# Designing a minibinder for a bacterial effector-binding domain

The target is a bacterial transcription activator effector binding domain-containing protein from Eubacteriales.

Target sequence: MLEIKENQELNVTNILSFRGKIKQSELEGIGKEMECYIHSSGAKKSETPITATYGVEGDTFDMEILMPIDRSIASTDRFVFKNQIKIVNAVTASYKGHPMGLQEACNELNQYITEHRLQPITVGYNVTKEMDMLNLDNTQIDVFVGISPNIL

Starting binder: NDEEKEEELERLEWKLLFIIAIQSEGFAIMARRGEYSEEEVREIMRRVKRIVPELMSELERELRRVA

All structures and outcomes here are computed predictions, with no affinity measurements behind them.

## Contacts along the first helix

The first candidate, Q23→I/I44→D, ranks about level with the starting design, which remains the reference (the best design so far). Binder Q23 hydrogen-bonds to the backbone of target P99 and Q103. Isoleucine cannot, but it still lies against target L102 and Q103, so those bonds appear dispensable here. On the binder's second helix, D44 touches target V56 as I44 does.

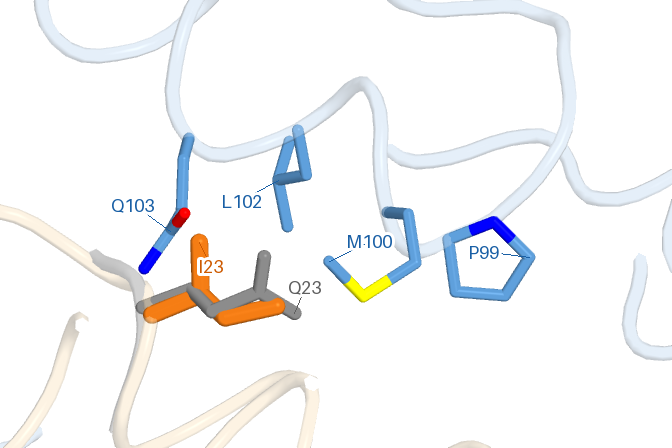
Q23→I beside target P99, M100, L102 and Q103, with the old side chain gray, the new one orange and target residues blue. In every panel, a dashed line is a polar contact in that particular model; only those that persist from model to model count as bonds in the text.

E13→D/F18→Y/R32→S also leaves the ranking essentially unchanged. Tyrosine's hydroxyl bonds to the backbone of target I22 and Q24, although the ring loses target F61. The shorter D13 no longer reaches target M133, and S32 in the binder's loop gives up arginine's hydrogen bond to target N110. Gains and losses may cancel.

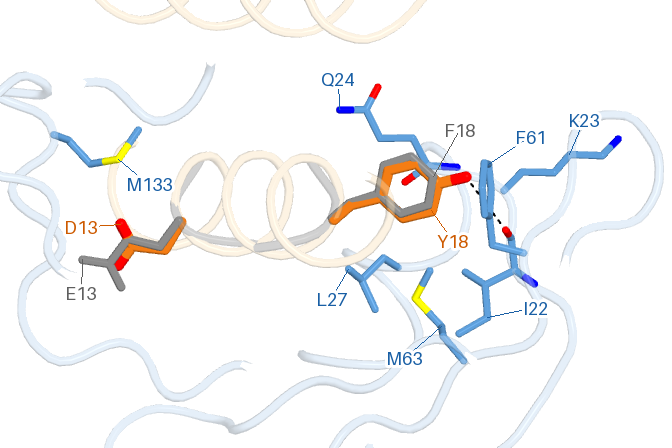
F18→Y and E13→D with target I22, Q24, F61 and M133.

K15→M/A31→H ranks higher and becomes the reference. Neither original residue holds a steady contact. Now M15 grazes target Q24, while H31, at the end of the first helix, rests on target T122 and V123. Extending the interface plausibly helps, but neither edit is tested alone, and the binder also settles differently, with its F18 and A21 gaining contacts.

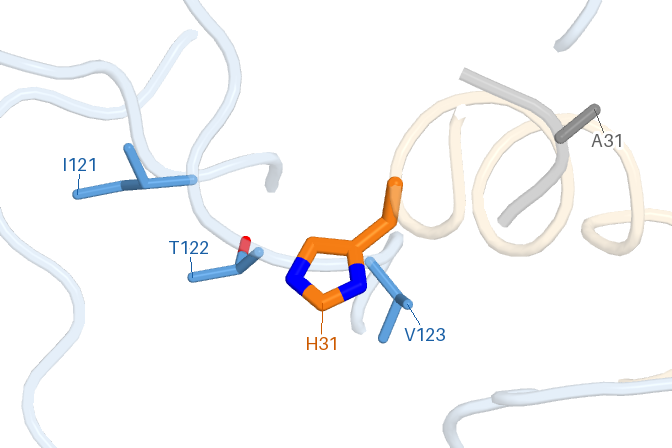
A31→H near target I121, T122 and V123, with the old binder overlaid on the new pose.

With I20→K/L55→M/L63→Q, the design ranks far lower. Binder I20 sits against target L102, N126 and I141. Lysine finds a hydrogen bond to target T128 but brings a charge into largely nonpolar surroundings, a likely cost. On the second helix, Q63 bonds to the backbone of target M133 but loses L136, while M55 keeps leucine's contact with target Q24. New hydrogen bonds do not guarantee an improvement.

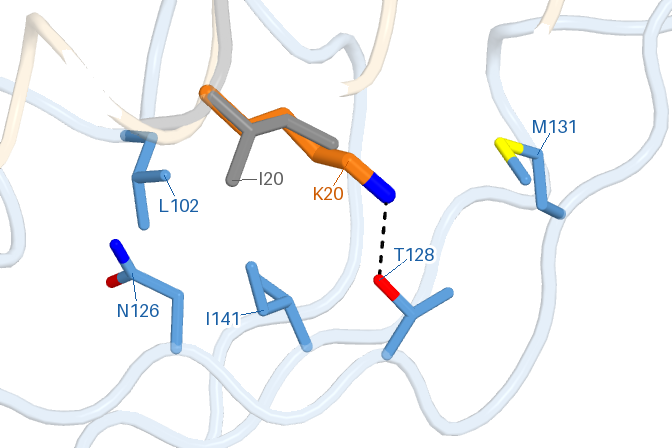
I20→K among target L102, N126, T128 and I141.

A21→E/Q23→I/A28→N is predicted to destabilize the complex. Replacing a small alanine, E21 hydrogen-bonds to target T51, T53 and N126, and N28 bonds to the backbone of target T53 and G124. I23 again loses glutamine's backbone bonds, which was tolerated earlier. Suspicion therefore falls on the enlarged alanine positions, where new bonds may not repay the cost of stripping water from polar groups.

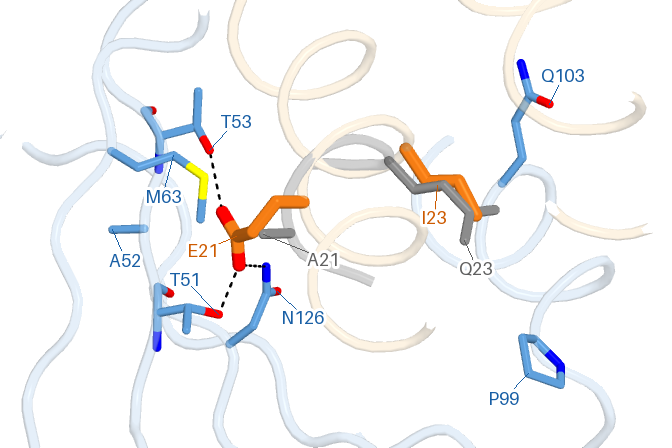
A21→E and Q23→I with target T51, T53, N126, P99 and Q103.

The candidate L17→Y/M30→L ranks alongside the reference and is not kept. Tyrosine covers target P49 and M131 just as leucine does, so its ring finds no new partner. L30 only brushes target N110, I113 and P120, where methionine packs more fully, with no evident penalty.

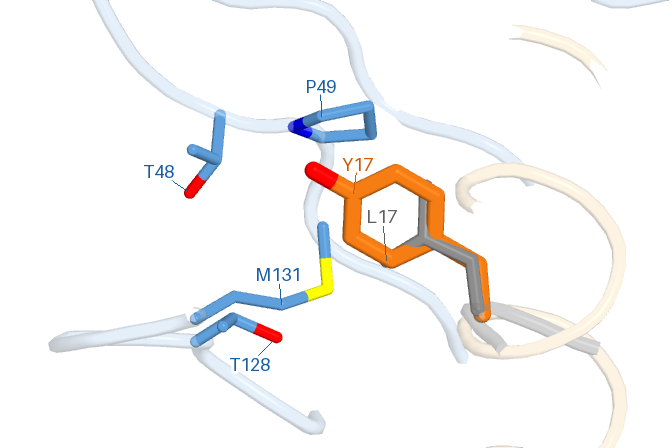
L17→Y next to target P49 and M131.

## The target's F61 and neighboring surfaces

L9→R/I22→V/V48→W ranks lower. Arginine abandons the nonpolar contact between binder L9 and target M133, while V22 still meets target F61. On the second helix, V48 also packs against F61, but the much larger tryptophan only skims target V56, F61 and Q103. A poor fit there is one possible cause, and the loss at position 9 is another.

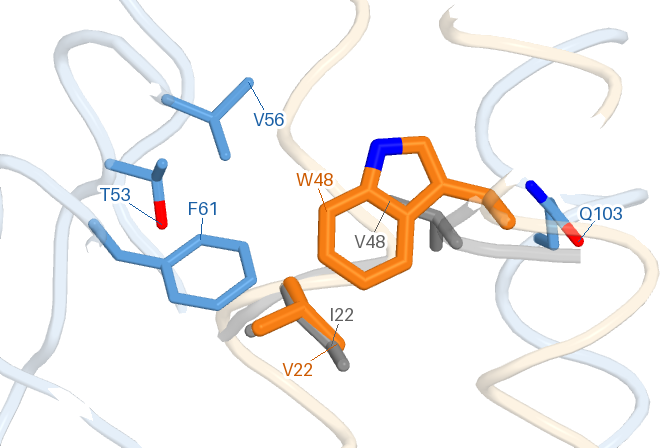
V48→W and I22→V around target T53, V56, F61 and Q103.

K49→R/L63→I makes no appreciable difference to the ranking. Both edits conserve the chemistry of the second helix. Arginine stays at the fringe of target Q103, like lysine, and isoleucine preserves leucine's packing against target M133 and L136.

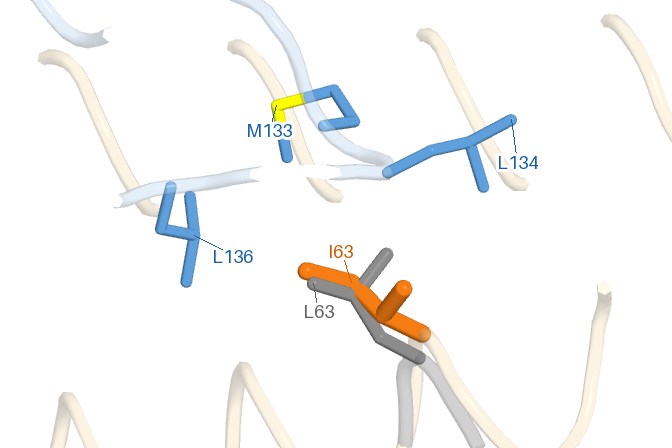
L63→I beside target M133, L134 and L136.

For Q23→F/F27→L, the prediction is a less stable complex. In the reference, binder F27 fills a mostly nonpolar site formed by target C106, L109, N110, V123, G124, V143 and V145. Leucine retains only L109, G124 and V145. F23 gains target M100 but gives up glutamine's backbone bonds. Either an underfilled site or a bulky ring at 23 could be responsible.

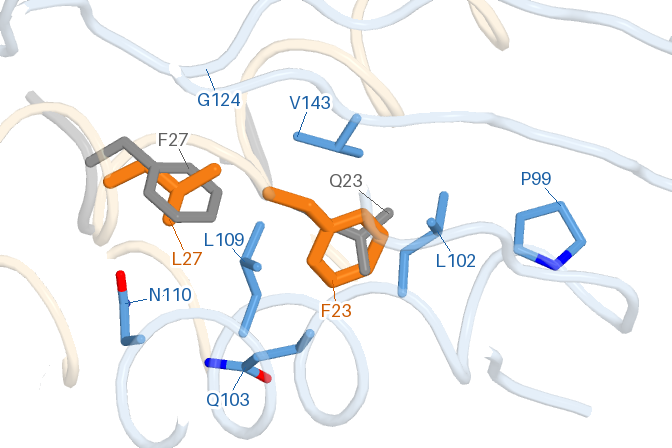
F27→L and Q23→F with target L102, Q103, L109, N110 and V143.

E13→S/F18→L/L63→F ranks below the reference. Serine loses target M133 and scarcely reaches M131. L18 keeps target Q24, L27 and F61 but loses K23 and M63, which the aromatic ring covers. F63 trades target L136 for L134. Packing changes at each site, so the loss cannot be assigned to one edit.

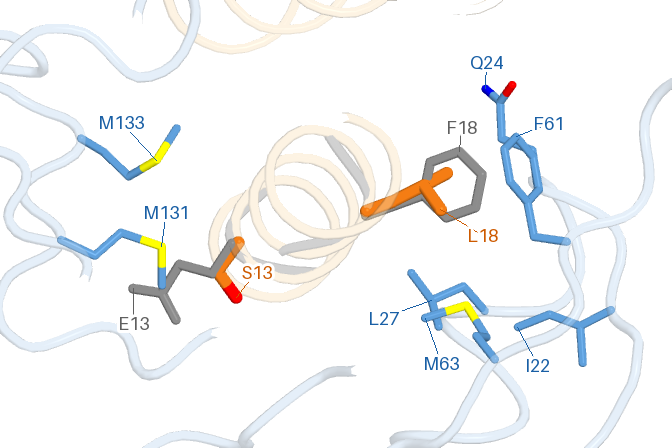
F18→L and E13→S with target Q24, L27, F61, M63 and M131.

F18→N/L59→Q is predicted to destabilize the complex substantially. Asparagine bonds to the backbone of target Q24 but leaves K23, F61 and M63. Binder L59 has only glancing contacts with target M133 and L136, so losing the ring at 18 seems the likelier cause. Glutamine at 59 could also disturb packing between the binder's helices.

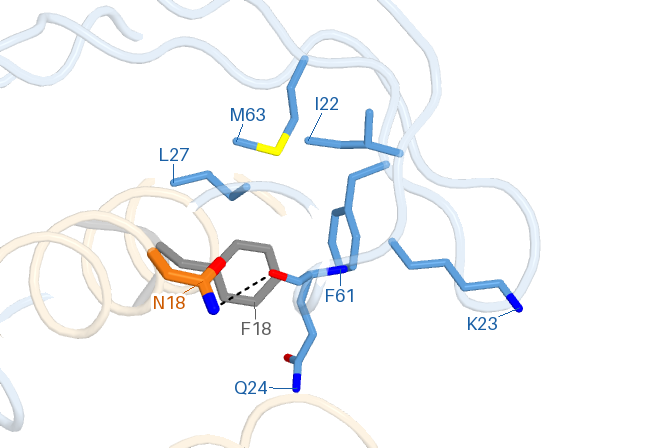
F18→N among target Q24, L27, F61 and M63.

The ranking holds roughly steady with I22→M/E60→D, so the reference stands. Methionine takes over isoleucine's contact with target F61. The shorter D60 loses both the hydrogen bond to target H98 and the contact with L136, suggesting that neither is essential.

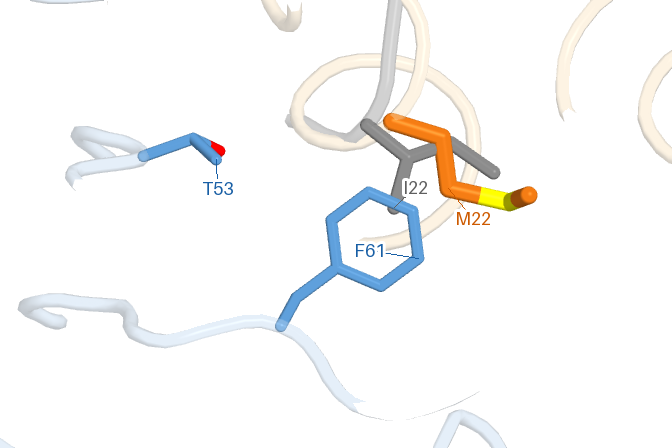
I22→M beside target T53 and F61.

## The strand around T53 and the interface rim

A21→G/E25→V/M30→L is predicted to stabilize the complex, and it becomes the reference. Glycine gives up alanine's contacts with target T51 and M63 but keeps the backbone hydrogen bond to T53. V25 exchanges glutamate's bond to target Q103 for packing on T53 and G55. L30 rests on target I113 and P120.

M30→L brought no gain when paired with L17→Y, which points tentatively to positions 21 and 25. Small, uncharged residues may let the helix sit more snugly against this strand.

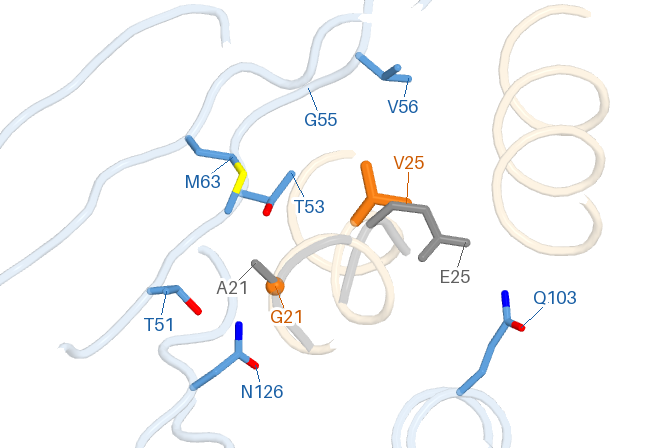
A21→G and E25→V with target T51, T53, G55, M63 and Q103.

R33→P/K49→R ranks about the same as this new reference. Loop position 33 has no steady target contact with either residue, and R49 again only grazes target Q103. Contacts shift around binder L30 and H31, with little apparent consequence.

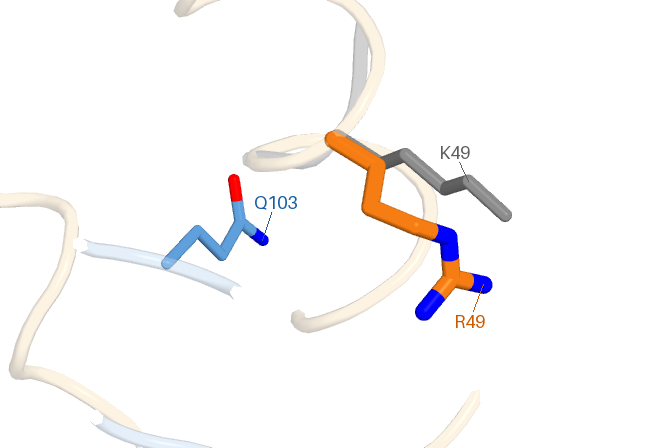
K49→R near target Q103.

Little changes in the ranking with F18→Y/H31→N, and it is not carried forward. Tyrosine again exchanges the contact with target F61 for backbone bonds to target I22 and Q24, supporting the idea that either ring suits this site. N31 keeps target T122 but loses I121, so histidine itself may not be required.

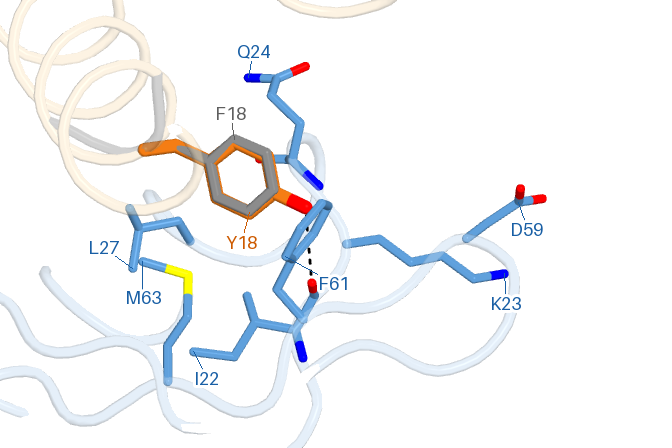
F18→Y among target I22, Q24, L27, F61 and M63.

## Nonpolar patches around M133 and L102

R33→M/L63→Y ranks lower. M33 makes only a faint contact with target I121, where arginine has none. Y63 keeps target M133 but moves from L136 to L134, as phenylalanine did. Both aromatic substitutions occur in lower-ranked candidates, whereas isoleucine is tolerated, suggesting that this patch prefers a branched aliphatic side chain.

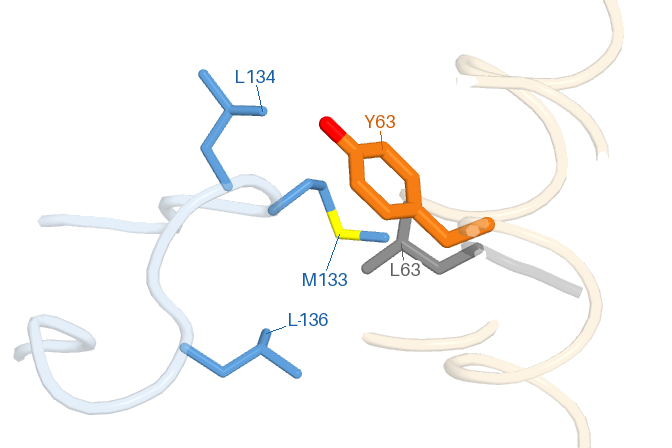
L63→Y beside target M133, L134 and L136.

A drop in predicted stability follows I20→S/Q23→V/L30→Y. Serine hardly reaches target L102, N126 and I141, where isoleucine fits closely. V23 keeps its packing but lacks glutamine's backbone bonds, and Y30 retains target P120 while losing I113. Together with the lysine result, this suggests that position 20 needs nonpolar bulk, although neither candidate isolates it.

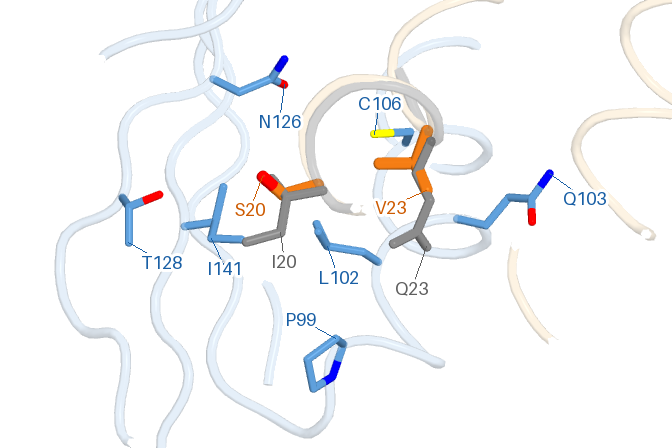
Q23→V and I20→S with target L102, Q103, N126 and I141.

L17→Y/F27→L/K49→R is predicted to leave stability about unchanged. Y17 and R49 keep the contacts of the residues they replace. This time the binder's L27 holds target C106 and N110 as well as L109, G124 and V145, losing only V123 and V143. Leucine can thus serve here, and the earlier drop may reflect Q23→F or the different reference.

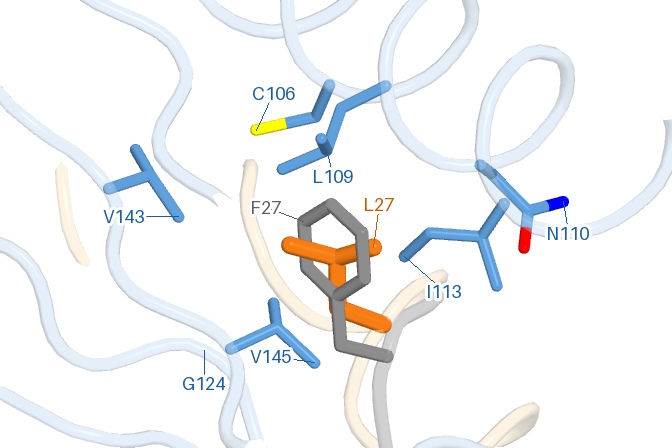
F27→L among target C106, L109, N110, V143 and V145.

## What this target wants from a binder

The best design overall carries K15→M/A21→G/E25→V/M30→L/A31→H. It ranks higher than the starting design, and its interface is predicted with confidence.

Final binder: NDEEKEEELERLEWMLLFIIGIQSVGFAILHRRGEYSEEEVREIMRRVKRIVPELMSELERELRRVA

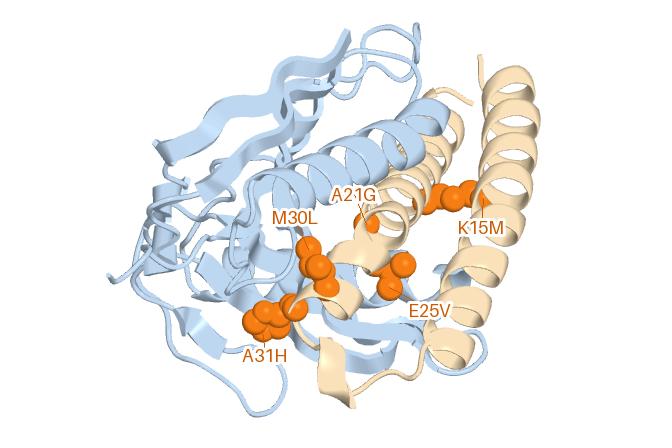
The whole final complex, with the target pale blue, the binder pale orange and side chains that differ from the start as orange spheres.

The predictions favor a largely nonpolar face on the binder's first helix. Position 18 suits an aromatic ring, phenylalanine or tyrosine, against target Q24, L27 and M63. Position 20 suits isoleucine against target L102 and I141. Position 27 suits phenylalanine, or in some settings leucine, near target L109 and V145. Binder W14 also makes broad contact, around target L27, P49 and M67, but is never varied.

Beside the target's T53 strand, the favored combination is a tiny residue at binder 21, keeping the backbone hydrogen bond, and valine at 25. Leucine at 30 and histidine or asparagine at 31 extend the contact to target I113 through T122. On the second helix, leucine or isoleucine at 63 fits target M133 and L136. Binder positions 17, 22 and 49 tolerate the modest changes tried.

The predictions argue against charged or small polar residues at binder 18 and 20, glutamate at 21, and aromatic rings at 63, with weaker evidence against rings at 23 and 48. Because edits are tested together, each of these is an inference. The recurring pattern is that well-fitted nonpolar packing is favored, and extra hydrogen bonds do not appear to make up for losing it.